# Reshaping a minibinder's interface with TraM

An arginine on a helix of TraM, a transcriptional regulator from Pseudomonadota, faced both a negative and a positive side chain of a 90-residue minibinder. Around it lay a largely helical site with nonpolar patches and an adjoining C-terminal tail.

Target sequence: MGYERNDTATDIDLRPIIGLLSNEPEQVVEILTVGAIKKHRTLVDRAERMFQVAHAGDRSDEKEPSDAHLAYLEATIEMHAQMSALTTLLNILGRTPKV

Starting binder: QDYGSVSIEDAVKFLAKLRGVSVEKMRKAAEKNSQLFNLFRFYVADYYHRKGPPEGVSLSEAMKRFVEAAKKKGSLAVLKTLDGIKSLLQ

In silico complex, binder last:
């Protein structure tokens, strides 16, 4: 039994978030969206710093994943997971608020 | 003027031109992973909300300038988004 790779991208089911916010006024959705934009900026900065740390030297002959490489992957996964919520909020709000 | 409303179709048309592929091929890429396209749209909108609206230029030209600025700055998040979209064209 081996690891089988699926490289096909799939959409995330966003219906629970849409349902959660279905009866909330625009002002509430905007507050949440502004917070999500600020969070996204933080996550982007963190993923960038982890990338720089992970690629600070020649890693081409490494046989095992480094702690820095794993931290970079984790930061990047977290950033993309949060982006699903951000894009959903933006779609519900119908505009990108200035932050 | 609403700079935060880059439509998915506007992004598809621009990215098709950027990559030298048909609009239909790029639209199919958007259907495979709409999240990457929404991320690109957000980055464009966010950039111009901070910088202010470009004077007298089309949305397509604004997106082109954004991509050029991202490349010059080395914006990893933007560049990886563009690379991810390119990979969907395989």
């Amino acid at each position: 039994m081996g690891y089988e790779r699926n490289d096909t991208a799939t959409d995330i089911d966003l219906r629970p978030i849409i349902g959660l916010l279905s009866n909330e006024p625009e002002q509430v959705v905007e507050i949440l969206t502004v917070g999500a934009i600020k969070k996204h900026r933080t996550l982007v900065d963190r993923a960038e710093r982890m990338f720089q740390v992970a690629h600070a030297g020649d890693r081409s002959d490494e046989k095992e994943p480094s702690d820095a490489h794993l931290a970079y992957l984790e930061a990047t996964i977290e950033m993309h997971a949060q982006m699903s919520a951000l894009t959903t909020l933006l779609n519900i709000l119908g505009r990108t608020p200035k932050v | 003027q609403d700079y935060g409303s880059v439509s998915i179709e506007d992004a598809v048309k621009f990215l098709a031109k950027l990559r030298g592929v048909s609009v239909e091929k790029m639209r199919k890429a958007a259907e495979k992973n709409s999240q990457l396209f929404n991320l690109f749209r957000f980055y464009v909108a966010d950039y111009y909300h901070r910088k202010g609206p470009p004077e007298g230029v089309s949305l397509s030209e604004a997106m082109k300038r954004f991509v050029e600025a991202a490349k010059k700055k080395g914006s990893l998040a933007v560049l990886k988004t563009l690379d991810g979209i390119k990979s969907l064209l395989q």

The binder's helix 3 met that arginine, R41, along with a hydrophobic patch and the tail, while helix 5 lay against target V44, E48, F51 and Y72. All structures and binding effects here were predicted by computer, not measured. Each candidate was built on, and compared with, the best design so far, called the template.

## F42L

Binder F42, in helix 3, nestled against target I37, L86, L90 and T96. Replacing it with leucine was expected to hurt binding. The candidate could not be placed reliably on TraM, so its contacts were unknown, but leucine may have been too small to span the patch.

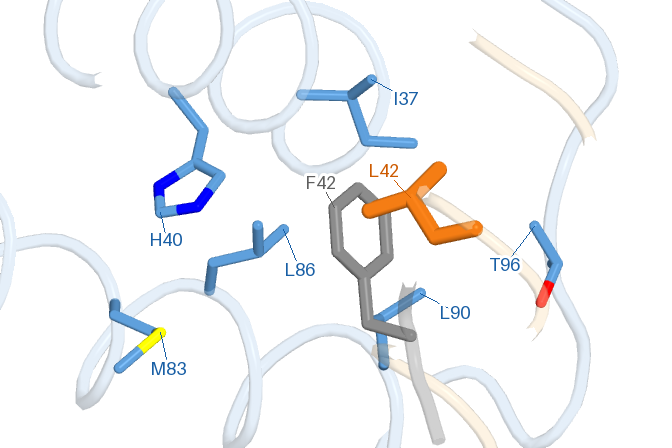
F42L beside target I37, L86, L90 and T96, with the old side chain in gray, the new one in orange and target residues in blue. Dashes in these pictures mark polar contacts in a single prediction; the text follows the consensus of the predictions, so the two can differ.

## L39N

One turn earlier, binder L39 rested on target M83. The predicted effect of asparagine was strongly positive, and this candidate became the template. N39 still touched M83, while binder A77 gained contact with target M79 and binder K80 lost its hydrogen bond to target Y72. A more compact residue may have let the helices settle differently.

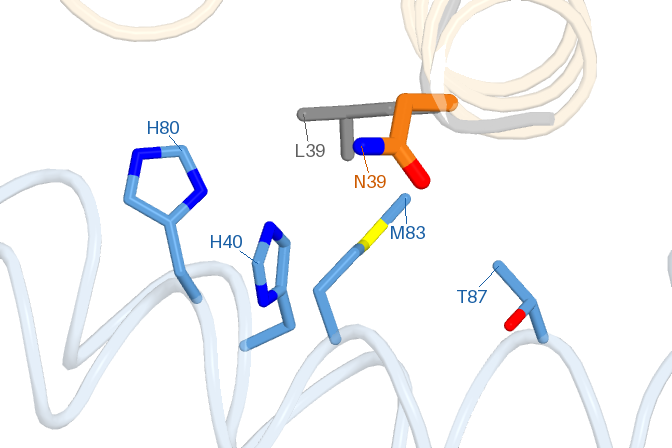
L39N with target H40, H80, M83 and T87.

## S5R

Binder S5, in the N-terminal loop, had no lasting contact with TraM. Arginine was predicted to be beneficial and was carried forward. R5 lay against target R95, and binder G4 gained a backbone-to-backbone hydrogen bond with target T96. Arginines can stack despite their like charges, and such packing may have steadied the loop beside the tail.

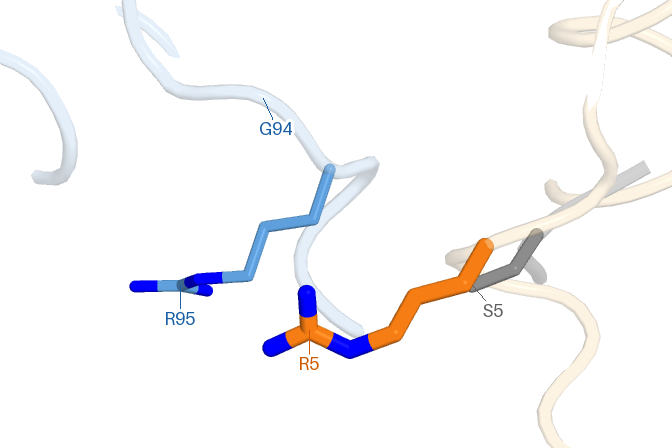
S5R near target G94 and R95.

## D46Q+H49D

In helix 3, binder D46 formed a salt bridge with target R41, and binder H49 leaned on target T96 and K98. Changing both was computed to be highly unfavorable, and no dependable binding arrangement emerged. Removing the charge that paired with R41 was a plausible cause, though neither mutation was tested alone.

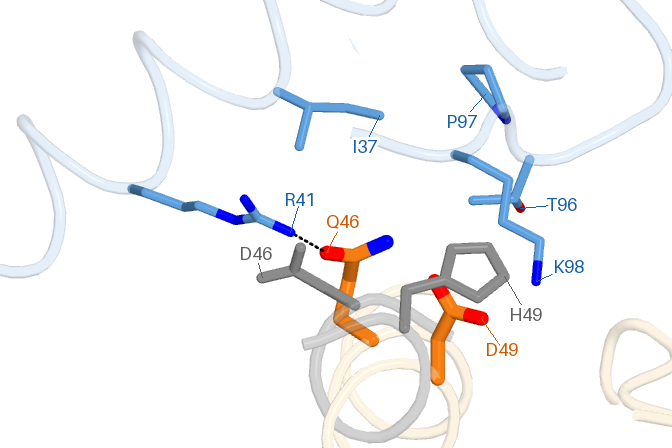
D46Q+H49D with target R41, T96 and K98.

## Y43S+D46Y

Binder Y43 touched and hydrogen-bonded to target H40, a turn away from the D46 salt bridge. This pair was expected to hurt binding badly, and the modelled complex was too uncertain to interpret. Serine lacks tyrosine's reach and tyrosine lacks aspartate's charge, so either mutation could have been responsible.

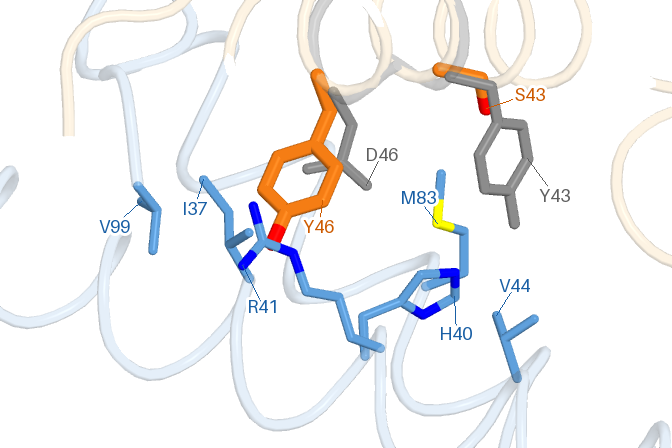
Y43S+D46Y laid onto the template's pose, near target H40, R41 and M83.

## A77L

Binder A77, in helix 5, pressed its methyl group against target V44 and M79. Leucine was predicted to be strongly deleterious. It kept both partners, but binder Y43 lost its packing against target H40, and binder L76 its backbone hydrogen bond to target E48. New contacts, from binder N39 to target T87 and binder F42 to H40, did not compensate. The extra bulk probably shifted the fit of both helices.

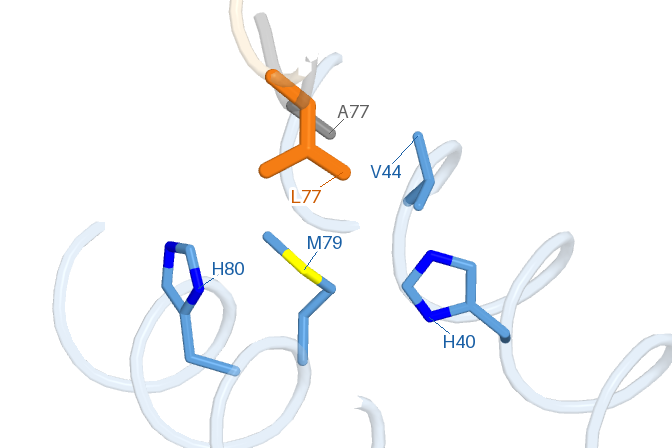
A77L beside target V44 and M79.

## H49E

Binder H49, which lay against target T96 and K98, was next changed alone. The predicted effect of glutamate was sharply negative. E49 touched K98 and hydrogen-bonded to the backbone of target V99, but binder G4 and R5 lost their hold on the tail. Placing an acid near a lysine apparently could not offset that disruption.

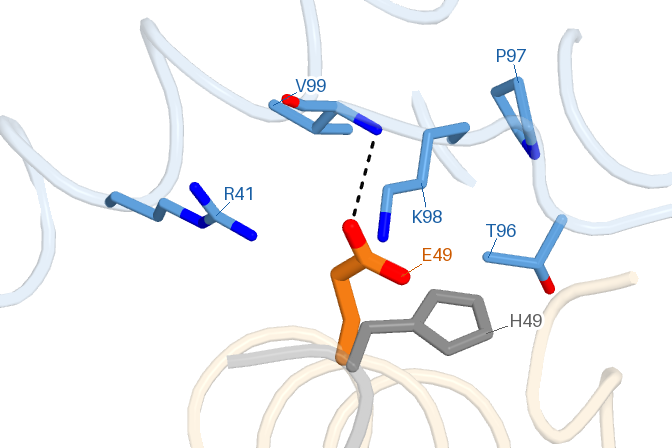
H49E with target T96, K98 and V99.

## R50L

Binder R50, in helix 3, sat against target R41, bringing two positive charges together. Leucine was computed to be very unfavorable. L50 touched target I37, T96 and V99 instead, and the tail contacts of binder G4 and R5 disappeared. Its new packing may have displaced the tail, outweighing any relief of repulsion.

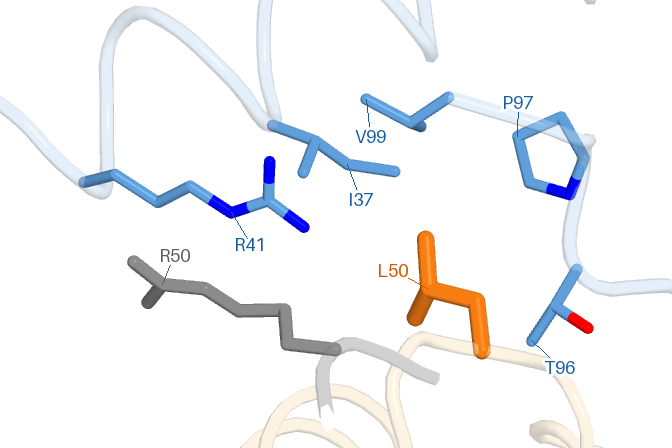
R50L near target I37, R41, T96 and V99, with the old binder laid onto the new pose.

## F42I+A45I

In this template, binder F42 reached target M83 as well as its original partners, and binder A45 touched target T96. Two isoleucines were expected to hurt greatly, and the binder's position became uncertain. These beta-branched side chains might have underfilled one space and crowded the other, but their effects could not be separated.

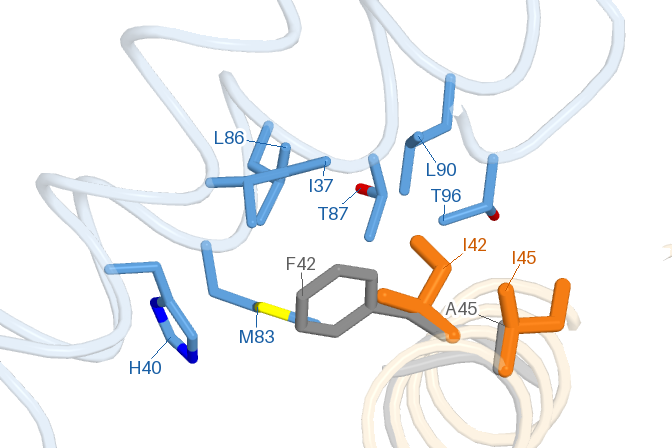
F42I+A45I laid onto the template's pose, among target I37, M83, L86, L90 and T96.

## H49W+S75Y

Binder H49 contacted target T96 and K98, whereas binder S75, in a loop, only grazed target E48. The two aromatic replacements were predicted to be highly deleterious. W49 kept K98 and traded packing against T96 for a hydrogen bond to its backbone, while Y75 remained at the fringe of E48. These modest changes did not explain so large a penalty.

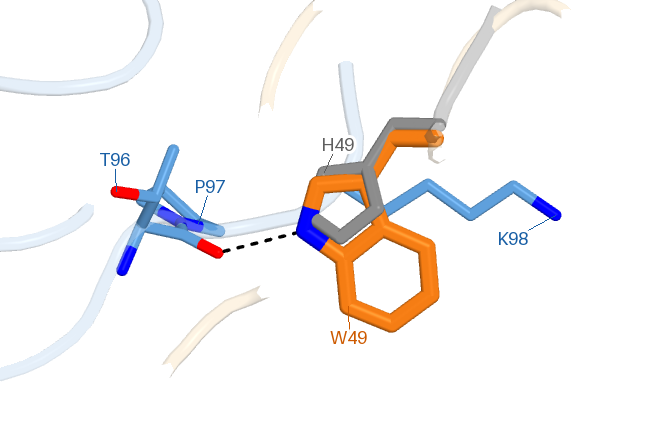
H49W beside target T96, P97 and K98.

## G4L+H49R

Binder G4 and H49 both met target T96, through a backbone hydrogen bond and through packing, respectively. Mutating them together had a strongly negative predicted effect, with no trustworthy placement on TraM. Leucine may have restricted a loop shape open to glycine, or arginine may have been repelled by target K98.

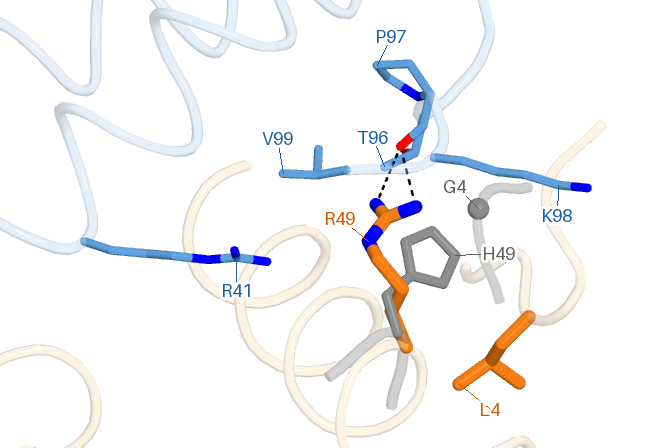
G4L+H49R with target R41, T96 and K98.

## F42L on the L39N+S5R template

Leucine was tried again at binder F42, whose ring now covered target I37, M83, L86, L90 and T96. It was computed to be strongly unfavorable. This time the contacts could be read, and L42 reached only I37 and L90. Binder Q35 gained a hydrogen bond to target S84, while binder L76 lost its bond to target E48. The shrunken footprint suggested that the patch needed a broad ring.

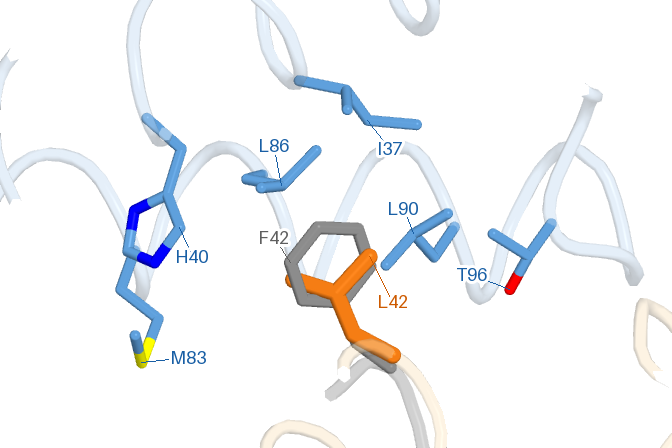
F42L among target I37, M83, L86, L90 and T96.

## Y43E

Binder Y43 hydrogen-bonded to target H40 and lay against both H40 and M83. Glutamate was expected to hurt severely, and the complex could not be modelled with confidence. Although glutamate can accept hydrogen bonds, it offers no aromatic face, and its charge was probably costly to bury.

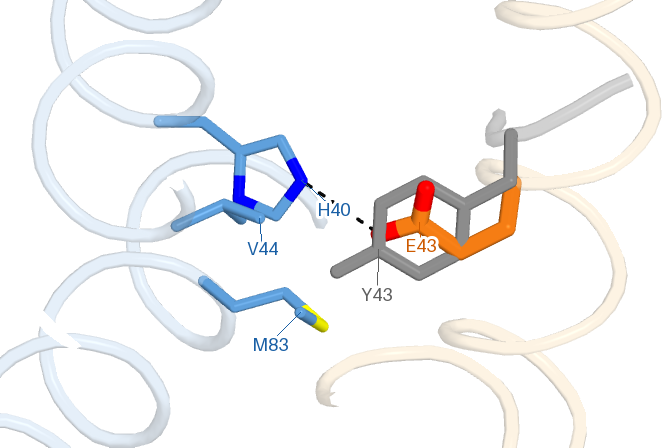
Y43E near target H40, V44 and M83.

## N39V

Binder N39, touching target M83, was exchanged for nonpolar valine. The mutation was predicted to be neutral, and the template kept asparagine. V39 still met M83, although contacts from binder Y43 to M83 and binder A77 to target M79 lapsed. Asparagine's advantage over leucine therefore seemed to owe more to size than to polarity.

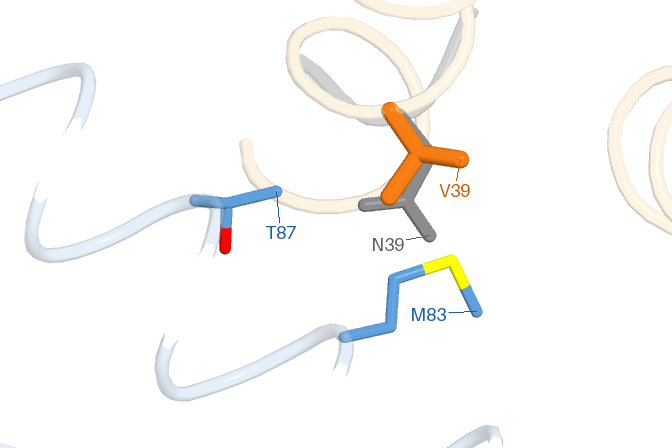
N39V beside target M83 and T87.

## R5N

Binder R5 ran alongside target R95. Shortening it to asparagine had a negative predicted effect. N5 only brushed R95 and T96, and binder G4 lost its backbone bond to the tail. As with the original serine, a short side chain seemed less able to hold the loop in place.

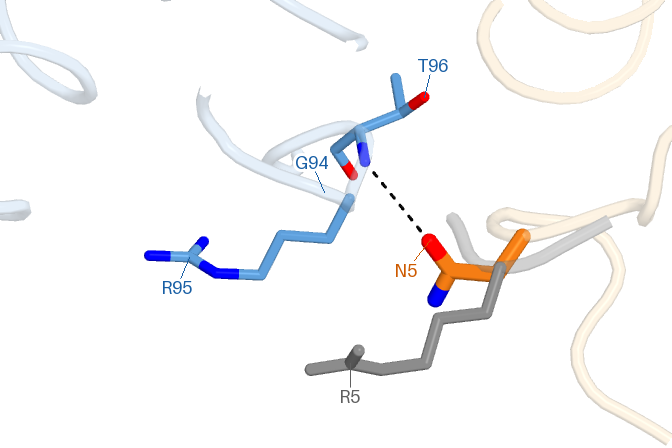
R5N with target G94, R95 and T96.

## N38G+K80Q

Binder N38, in helix 3, rested on target T87, while binder K80, in helix 5, scarcely reached target Y72. The pair was computed to be favorable and entered the template. Q80 hydrogen-bonded to target Y72 and H80, whereas G38 largely let go of T87. Binder N39 replaced Q35 as the hydrogen-bond partner of T87, binder L76 gained target A47, and binder Y43 lost target M83. Glutamine's amide, both donor and acceptor, plausibly suited its polar neighbors, but neither mutation could be credited alone.

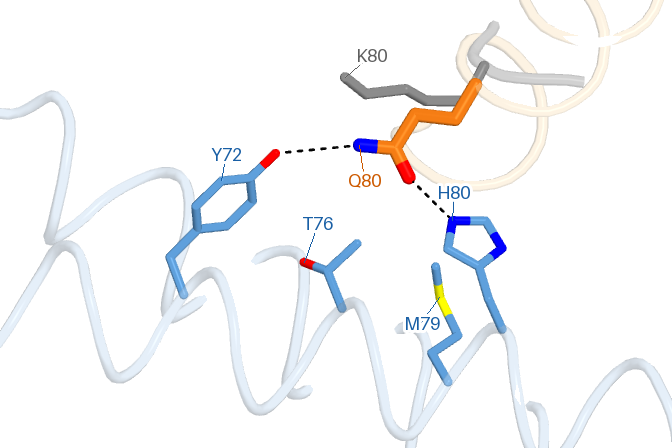
K80Q with target Y72, T76, M79 and H80.

## L76Y

Binder L76, in helix 5, touched target A47, E48 and F51, with a backbone hydrogen bond to E48. Tyrosine was predicted to be deleterious. It kept those contacts, added target Y72, T76 and M79, and hydrogen-bonded to T76. Binder Y43 also regained target M83, but binder Q80 lost its bond to Y72. The larger ring may have gained its contacts at that neighbor's expense.

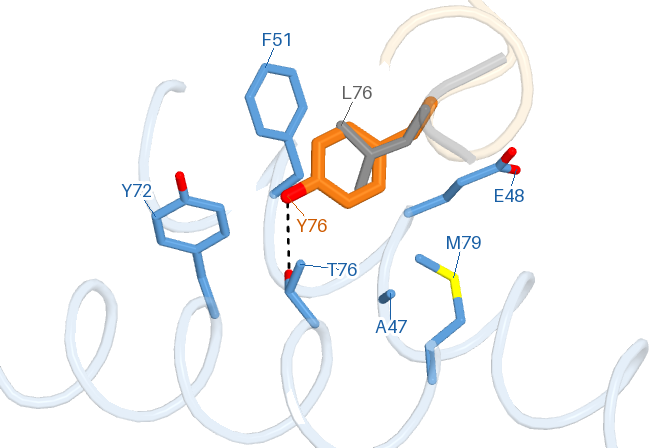
L76Y among target A47, E48, F51, Y72, T76 and M79.

## N39H+H49N

Binder N39 touched target M83 and hydrogen-bonded to T87, while binder H49 lay on target T96 and K98. This combination was expected to hurt. H39 touched both of its predecessor's partners without the hydrogen bond, and N49 kept K98 and bonded to the T96 backbone. Binder G4 lost its own bond to T96. Either added bulk at 39 or a disturbed tail could have accounted for the result.

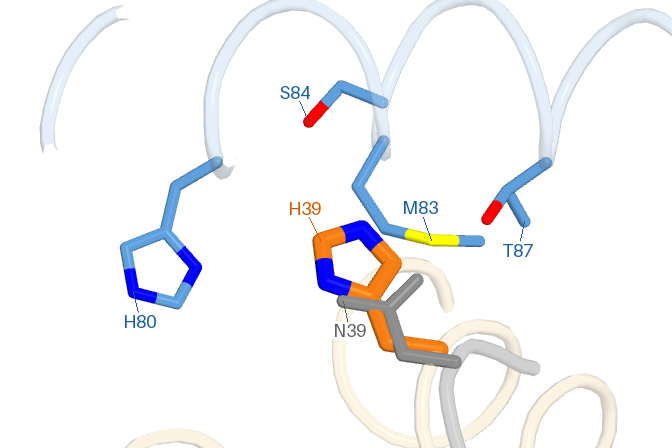
N39H near target H80, M83, S84 and T87.

## F42M

Binder F42, still spanning target I37, M83, L86, L90 and T96, was changed to methionine. The predicted effect was negative. M42 retained only M83 and L90, although binder Y43 regained M83. Like leucine, this flexible hydrophobic chain seemed unable to cover as much as the ring.

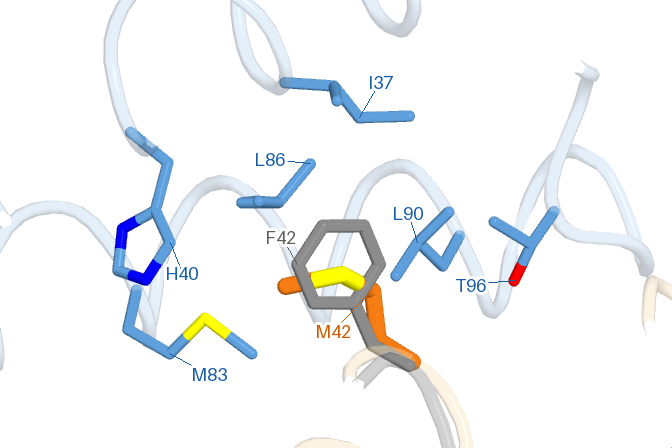
F42M among target I37, M83, L86, L90 and T96.

## What TraM wanted from a binder

The best design carried S5R+N38G+L39N+K80Q, a combination predicted to be strongly beneficial relative to the start, and its interface was modelled with confidence.

Final binder: QDYGRVSIEDAVKFLAKLRGVSVEKMRKAAEKNSQLFGNFRFYVADYYHRKGPPEGVSLSEAMKRFVEAAKKKGSLAVLQTLDGIKSLLQ

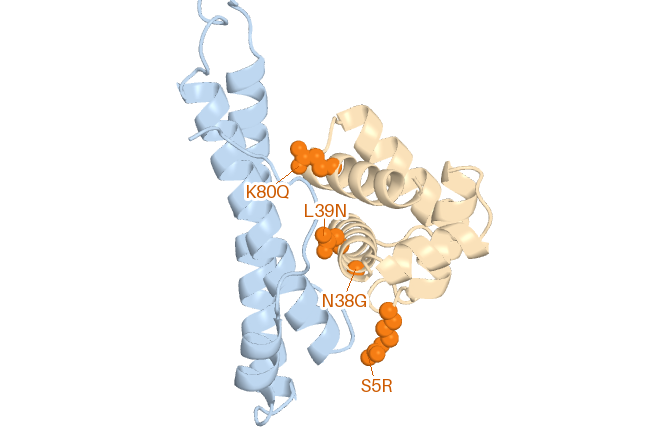
The final complex, with TraM in pale blue, the binder in pale orange and side chains that differ from the start as orange spheres.

The predictions favored an interface centered on binder helix 3, with phenylalanine at 42 across the hydrophobic patch, tyrosine at 43 against target H40, and a compact asparagine or valine at 39 beside target M83. Aspartate at 46 supplied the salt bridge to target R41, though it was only ever replaced alongside another mutation.

Near the target's tail, they favored keeping binder H49 and R50, with arginine at 5 and the backbone of G4 bonded to target T96. On helix 5, they preferred leucine at 76 and a small alanine at 77. Glutamine at 80, reaching target Y72 and H80, was favored in company with glycine at 38.

The changes to avoid, by these predictions, were removing the rings at 42 or 43, enlarging 76 or 77, and adjusting charges at the cost of the loop's contacts with the tail.